Client: How does an antibody grip a site where exposed aromatic and aliphatic side chains lie among lysines, arginines and polar backbone? My target is small ribosomal subunit protein uS19c from Cyanidium caldarium.

Target sequence: MSRSIKKGPYVHFKLLKNTNNLNLSNSKRVIKTWSRSSVILPSMVGHTIAVHNGKIHVPIFISDQMVGHKLGEFAFTRSFRSHAKIDKKIRK

Starting antibody Fv: VH: EVKLEESGGGLVQPGGSLKLSCAASGFTISSADMSWVRQTPDKRLELVAATLGGGSFIYYPDSVKGRFTISRDRAKNTLYLQMSSLKSEDTAMYYCTRIELLGGRVLDYWGQGTLVTVSA VL: DIVMTQSQKFMSTSVGDRVTVTCKASQNIFNQLAWYQQKPGQSPKGLIYSASTRASGVPDRFIGSGSGTDFTLTISNVQSGDLAEYFCQQGIILSLTFGAGTKLELK

Computed backbone of the complex, before any changes:
Amino acid sequence: MSRSIKKGPYVHFKLLKNTNNLNLSNSKRVIKTWSRSSVILPSMVGHTIAVHNGKIHVPIFISDQMVGHKLGEFAFTRSFRSHAKIDKKIRK
Amino acid sequence: EVKLEESGGGLVQPGGSLKLSCAASGFTISSADMSWVRQTPDKRLELVAATLGGGSFIYYPDSVKGRFTISRDRAKNTLYLQMSSLKSEDTAMYYCTRIELLGGRVLDYWGQGTLVTVSA
Amino acid sequence: DIVMTQSQKFMSTSVGDRVTVTCKASQNIFNQLAWYQQKPGQSPKGLIYSASTRASGVPDRFIGSGSGTDFTLTISNVQSGDLAEYFCQQGIILSLTFGAGTKLELK
């Protein structure tokens, strides 16, 4: 196989689990996350994911064109891209 | 047929309070994503409150956060906007709107609006 | 927050003309842009969704286009009933910010 799970896009486990649970239940609940570095997957399309920008959770409406982008790109903060250092530290 | 009808606007003094109502028909308001949008005298439109995901998420912009509260009454199928500590810049036509997913979040239904005037 | 910019506040036209209203987003919003029409004394009404999809009942002379950050609403064969104010709105994050509006006026 030319592609493995190790090469797949990063997605925080809780975010993926919550998304899958909402898909199974066909729920409209808003998913809150702090994971700005998570990549938007096809399974997330149609959900509202509220991503913390350092002050508030910014609700982002996920569309098919956003797949492959990181959630932090849409959690508007003018002065800071926080996922590079903080996410690595938290996950370790 | 979807219908939204606002009421409760009027003239208030700065620092005063007012509660707006939006009666919904043709759909169940508690299962919908709903918002309030205001239009100031210069015609600018601003979302001032939203309730999403069956009420699991509530949003306010910084301009009204802490002063405005969105709520709903399931039995009456009615959306509310409680406004307090009103300022002259809150003078606007207030619209009740439904948020729908049509290639992004859009406001597919609007009421007729209710006018709020804040002046000394 | 995402700033939506409509650089022209007013546009003068004549019945039968073609006009183009522009809207710029401060960041990529893909095709998640809506256009609203507001006639004098009325509430805004949905006109175009998904940058280019006409809402139900909207005549085909209203043409939305663009993606990313640059969007246009083109009205061909302008009718007197098209003399209104036009607003763009981003639909990617909940702030749902609007442009300041472009008022289409008769010459």
């Amino acid at each position: 196989m030319s592609r493995s799970i190790k090469k797949g896009p990063y997605v925080h486990f809780k975010l993926l689990k919550n998304t899958n649970n909402l898909n199974l239940s066909n729920s409209k609940r808003v998913i809150k996350t702090w994971s700005r570095s998570s990549v938007i997957l096809p399974s997330m399309v149609g959900h509202t994911i509220a991503v913390h920008n350092g002050k508030i959770h910014v609700p982002i409406f996920i569309s098919d064109q956003m797949v492959g982008h990181k959630l932090g790109e849409f959690a508007f903060t003018r002065s800071f891209r926080s996922h590079a250092k903080i996410d690595k530290k938290i996950r370790k | 047929e979807v219908k939204l009808e606002e009421s409760g606007g009027g003239l208030v003094q700065p620092g005063g309070s007012l509660k707006l109502s939006c009666a919904a028909s043709g759909f169940t308001i508690s299962s919908a994503d709903m918002s309030w949008v205001r239009q100031t005298p210069d015609k600018r439109l601003e979302l001032v409150a939203a309730t999403l995901g069956g009420g699991s998420f509530i949003y306010y912009p910084d301009s009204v956060k802490g002063r405005f509260t969105i709520s709903r009454d399931r039995a009456k199928n009615t959306l509310y906007l409680q406004m307090s500590s009103l300022k002259s810049e809150d003078t606007a036509m207030y619209y009740c709107t439904r948020i729908e997913l049509l290639g992004g979040r859009v406001l597919d239904y609007w009421g007729q609006g209710t006018l709020v005037t804040v002046s000394a | 927050d995402i700033v939506m910019t409509q650089s022209q506040k007013f546009m003068s036209t004549s019945v039968g003309d073609r006009v183009t209203v522009t809207c710029k987003a401060s960041q990529n919003i893909f095709n998640q842009l809506a256009w609203y029409q507001q006639k004098p004394g009325q509430s805004p009404k949905g006109l175009i969704y998904s940058a280019s999809t006409r809402a139900s009942g909207v005549p085909d002379r209203f043409i939305g286009s663009g993606s990313g950050t640059d969007f246009t609403l083109t009205i061909s064969n302008v009718q007197s009933g098209d003399l209104a104010e036009y607003f763009c709105q981003q639909g990617i994050i909940l702030s749902l910010t609007f442009g300041a509006g472009t008022k289409l006026e008769l010459k």

Consultant: It has to cover the greasy surfaces without stranding polar groups. All structures and binding outcomes here are computed, with none measured. Numbering is sequential along each chain, and each variant is compared with the template, the best design so far.

Client: Take heavy-chain L52W with light-chain I92T. L52 rests on target V30, while I92 touches target M66 and F74 and hydrogen-bonds to F61, backbone to backbone.

Consultant: The calculation strongly disfavors the pair, and no reliable pose emerges. Tryptophan may crowd its site, or threonine may cover the hydrophobic patch poorly.

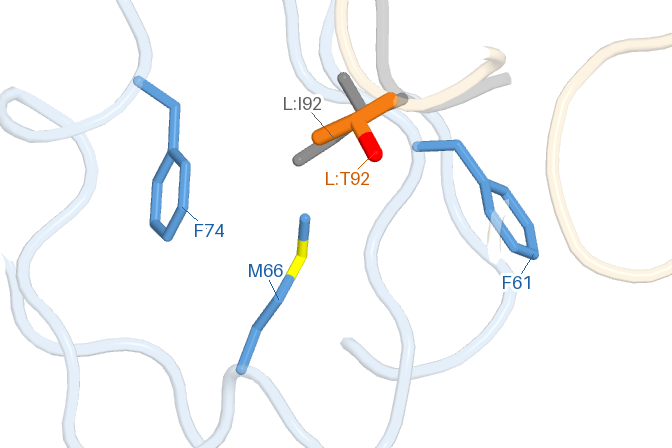
Light-chain I92T near target F61, M66 and F74, with the old side chain gray, the new one orange and target residues blue. These views use one predicted model apiece and draw its polar contacts as dashes; the text goes by what most predictions agree on, which may be fewer bonds.

Client: What about heavy-chain L52T, at that V30 contact, with light-chain N31Y? N31 makes a backbone hydrogen bond to target Q65.

Consultant: Predicted binding is greatly reduced, again without a trustworthy pose. Either the smaller threonine or the bulkier tyrosine could be responsible.

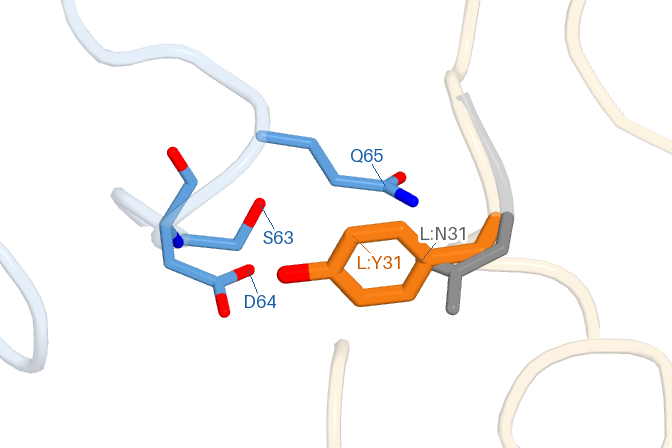
Light-chain N31Y, laid onto the earlier pose, beside target S63, D64 and Q65.

Client: And heavy-chain G53S? This CDR-H2 glycine only grazes target K28, R29 and V30.

Consultant: Predicted binding is essentially unchanged, so the template stays. Serine finds no lasting contact, but the pose shifts: light-chain Q27 meets target F76, and light-chain Q32 bonds to the target F61 backbone. A small side chain seems tolerable.

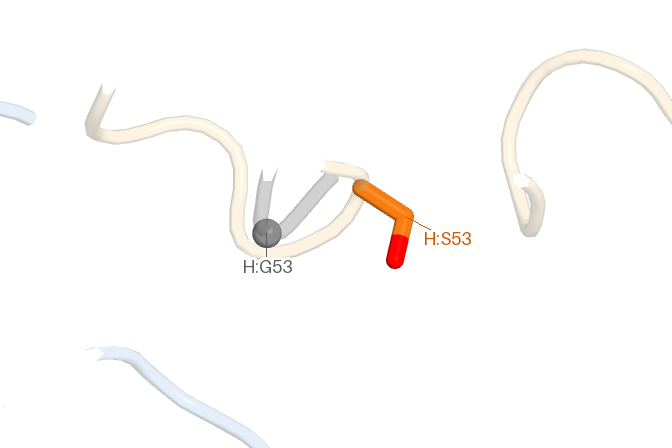
Heavy-chain G53S, with the old binder laid onto the new pose and no target residue near enough to draw.

Client: Light-chain Q27, in CDR-L1, skims target E73, F74 and F76. What does Q27Y do?

Consultant: It is predicted to improve binding and becomes the template. Tyrosine lies against target F76, probably offering that ring a broader nonpolar face than glutamine can.

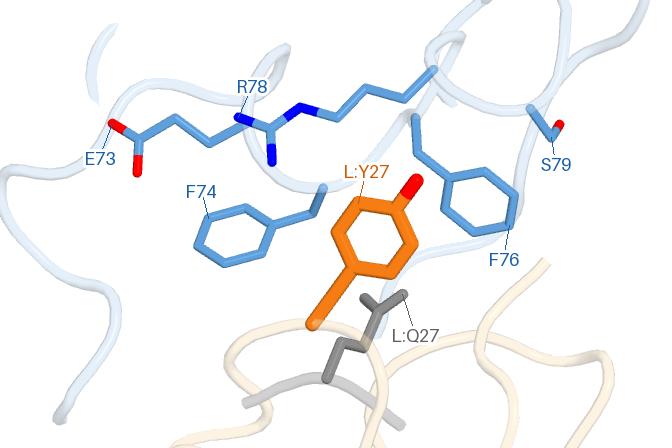
Light-chain Q27Y with target E73, F74, F76, R78 and S79.

Client: How about light-chain I92R alone, at the CDR-L3 contact with target F61, M66 and F74?

Consultant: It is a far poorer predicted binder, with no dependable pose. A long, charged side chain probably suits this hydrophobic patch badly, and the backbone pairing may suffer too.

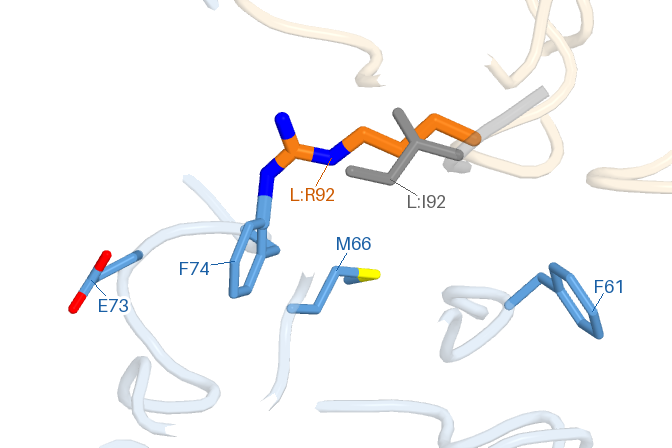
Light-chain I92R among target F61, M66, E73 and F74.

Client: In CDR-H3, consider heavy-chain L101R/R105P. Both original residues touch target F61, and R105 hydrogen-bonds to target T48.

Consultant: The calculation strongly favors this variant, our new template. Both positions still touch F61, and R101 now bonds to target T48 and the K28 backbone. Proline may stiffen the loop, though the two contributions cannot be separated.

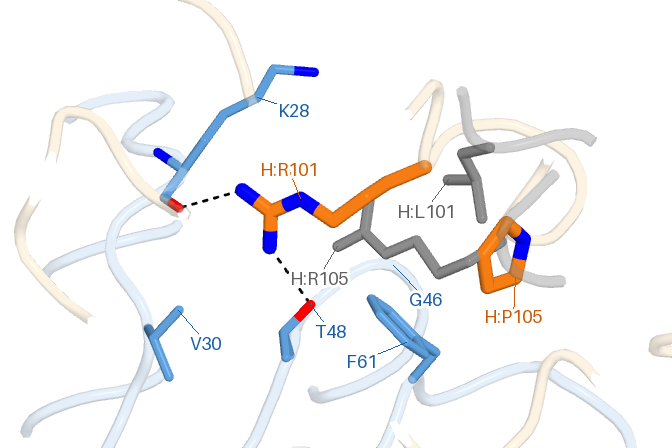
Heavy-chain L101R/R105P with target K28, V30, G46, T48 and F61.

Client: Suppose those residues, with those contacts, change again through heavy-chain R101D/P105W?

Consultant: Predicted binding is reduced. Tryptophan spreads over target T48, P59, I60 and F61, but aspartate keeps only F61. Heavy-chain S56 loses its bond to the target V30 backbone, and light-chain L94 leaves F61. Bulk may displace neighbors, or a carboxylate may sit poorly beside the ring.

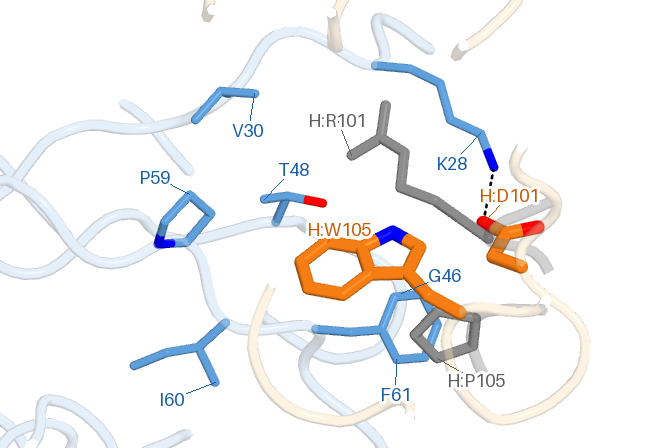
Heavy-chain R101D/P105W with target K28, V30, T48, P59, I60 and F61.

Client: What of heavy-chain L52D/G53A? Leucine lies on target V30, and glycine brushes K28 and R29.

Consultant: The pair is predicted to impair binding severely. Aspartate still meets V30, alanine holds no contact, and heavy-chain S56 loses its V30 bond. Placing charge against valine is a plausible cost, although alanine could also strain the loop.

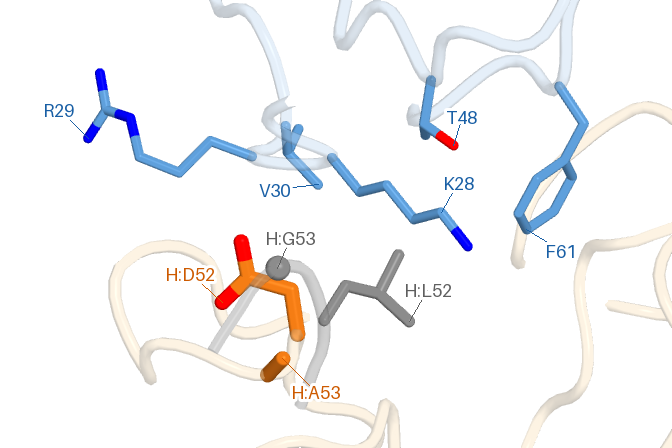
Heavy-chain L52D/G53A with target K28, R29, V30, T48 and F61.

Client: Light-chain G91 and L96 each make glancing contact with target F61. How does G91S/L96I fare?

Consultant: It is a much poorer predicted binder. Neither new residue holds a target contact. Light-chain N31 slips off target Q65, while heavy-chain Y59 gains target P59. That hardly explains so large a drop; CDR-L3 may change shape.

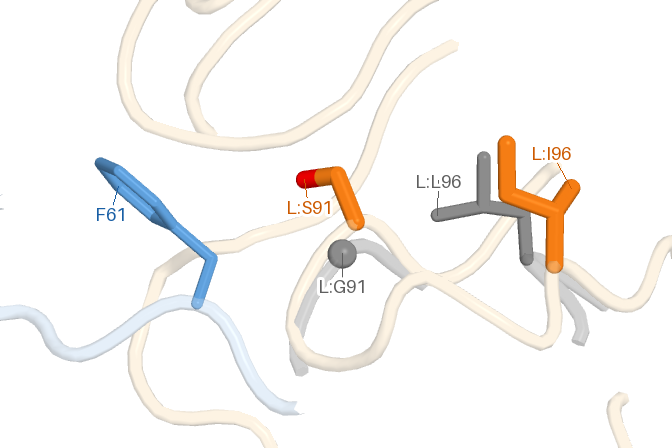
Light-chain G91S/L96I beside target F61.

Client: And heavy-chain I99L/R101L? I99 has no stable target contact, while R101 touches target F61 and bonds to K28 and T48.

Consultant: Predicted binding is improved, and this becomes the template. L99 stays off the target, and the restored L101 keeps only F61. Heavy-chain D33 gains a salt bridge with target K28, and heavy-chain L52 and Y59 settle on target P59. Contacts with target V30, V58 and Q65 are lost, from heavy-chain L52 and light-chain I93 and N31 respectively. Removing arginine may free K28 for the aspartate, but L99 could also contribute.

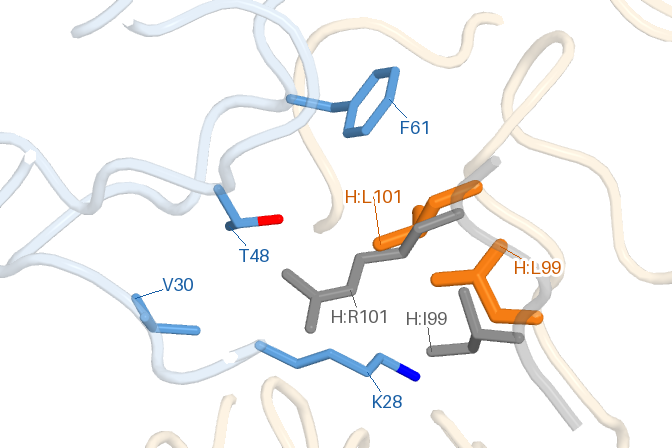
Heavy-chain I99L/R101L with target K28, V30, T48 and F61.

Client: With both residues now on target P59, what does heavy-chain L52F/Y59D do?

Consultant: Predicted binding stays about level, so the template stands. Phenylalanine keeps P59, aspartate scarcely reaches it, and light-chain I93 regains target V58. Position 52 apparently accepts another hydrophobe, though opposing effects could cancel.

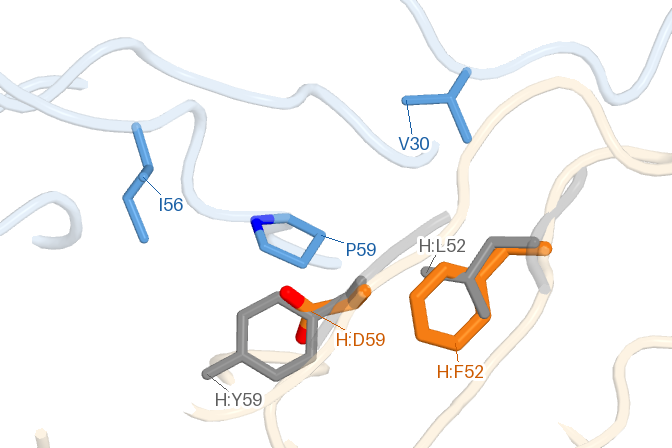
Heavy-chain L52F/Y59D with target V30, I56 and P59.

Client: Consider heavy-chain L102K with light-chain N31T. L102 has no persistent target contact, and N31 now just grazes target Q65.

Consultant: The calculation shows no clear preference, and neither is kept. Lysine stays off the target, while threonine nestles against Q65 and adds hydrogen bonds. These may merely replace bonds to water.

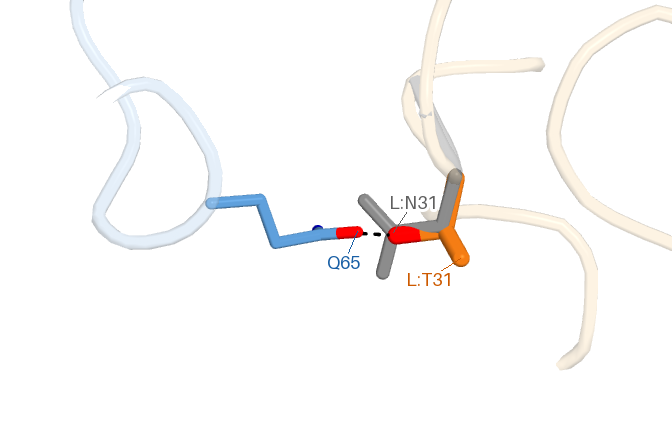
Light-chain N31T beside target Q65.

Client: What about heavy-chain G53Q/S56M? Glycine skirts target K28, R29 and V30; serine touches R29 and bonds to the V30 backbone.

Consultant: Predicted binding is sharply reduced. Glutamine takes over the R29 contact and V30 bond, and methionine hardly touches R29. Light-chain N31 and Q32 gain contacts, but heavy-chain S31 and D33 lose their bonds to target K28, and heavy-chain Y59 leaves target P59. The added bulk may push this edge out of register.

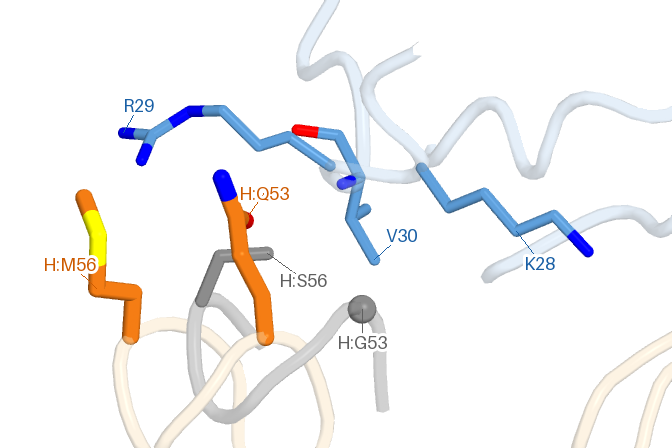
Heavy-chain G53Q/S56M with target K28, R29 and V30.

Client: And heavy-chain G53Y/L101K, changing that glycine and the leucine on target F61?

Consultant: The calculation heavily disfavors it. Tyrosine covers target K28, R29 and V30, and lysine keeps F61. Despite some gains elsewhere, both K28 bonds disappear again, and heavy-chain L52 trades target P59 for V30. Bulk at 53 is a shared suspect, although the new lysine could also repel K28.

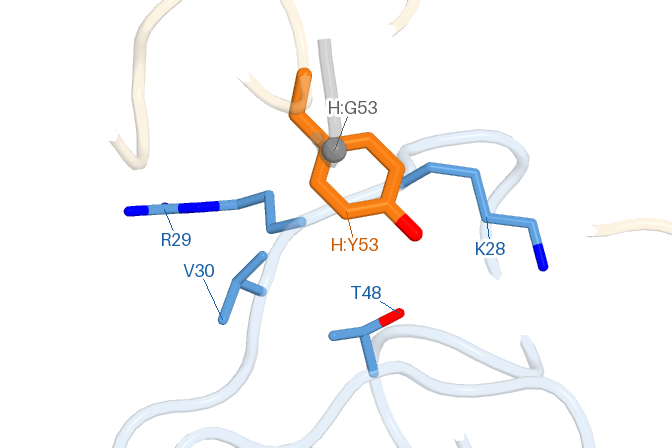
Heavy-chain G53Y with target K28, R29, V30 and T48.

Client: How about heavy-chain S56G/F57Y? Serine holds target R29 and V30, and phenylalanine lies against target V30, K32, A50, H57 and P59.

Consultant: Predicted binding is about the same, leaving the template in place. Tyrosine keeps the ring's contacts and bonds to the target H57 backbone. Glycine only brushes target K32, and heavy-chain Y59 loses target P59. The new bond may offset the losses.

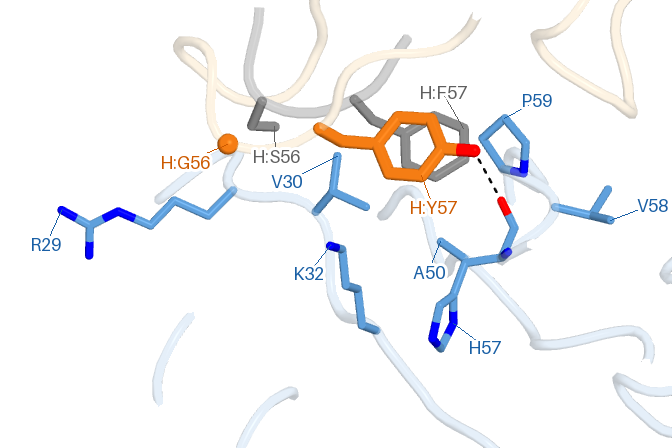
Heavy-chain S56G/F57Y with target R29, V30, K32, A50, H57, V58 and P59.

Client: What does heavy-chain D33E do, where aspartate forms the salt bridge with target K28?

Consultant: Predicted binding barely moves, and aspartate stays. Glutamate makes no steady contact, and heavy-chain S31 also loses K28. Those bonds therefore seem dispensable, so their loss alone probably cannot explain the earlier large drops.

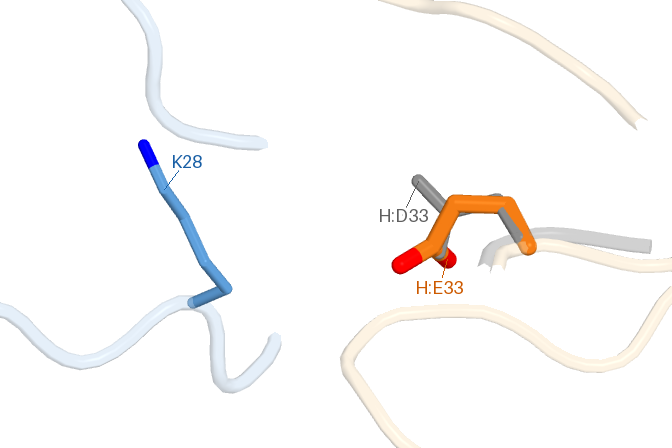
Heavy-chain D33E beside target K28.

Client: Which design comes out best overall?

Consultant: The one carrying light-chain Q27Y and heavy-chain I99L/R105P. It is a far better predicted binder than the start, with a confidently modelled interface.

Its sequence: VH: EVKLEESGGGLVQPGGSLKLSCAASGFTISSADMSWVRQTPDKRLELVAATLGGGSFIYYPDSVKGRFTISRDRAKNTLYLQMSSLKSEDTAMYYCTRLELLGGPVLDYWGQGTLVTVSA VL: DIVMTQSQKFMSTSVGDRVTVTCKASYNIFNQLAWYQQKPGQSPKGLIYSASTRASGVPDRFIGSGSGTDFTLTISNVQSGDLAEYFCQQGIILSLTFGAGTKLELK

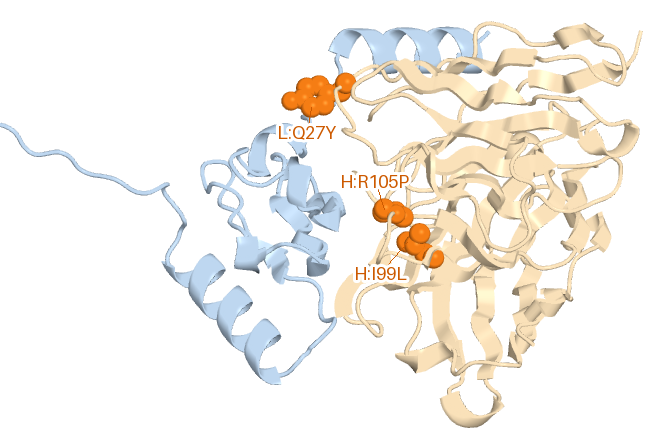
The whole final complex, target pale blue and binder pale orange, with side chains that differ from the start as orange spheres.

Client: So what does this target want from a binder?

Consultant: The predictions favor nonpolar coverage around a backbone pairing. Light-chain I92 and L94 hydrogen-bond to the backbone of target F61 and P59, with a hydrophobe at 92 covering target F74. Aromatic light-chain Y27 covers target F74 and F76, and light-chain F30 covers M66, H69 and F74. Heavy-chain L101 and P105 suit target F61. Beside target P59, the heavy chain does well with an aromatic at 57 and leucine or phenylalanine at 52.

The predictions argue against arginine at light-chain 92. Less certainly, since these came in pairs, they discourage bulk at heavy-chain 53, polar residues at heavy-chain 52 and changes to light-chain G91 and L96. Extra hydrogen bonds at the rim bring no clear predicted gain.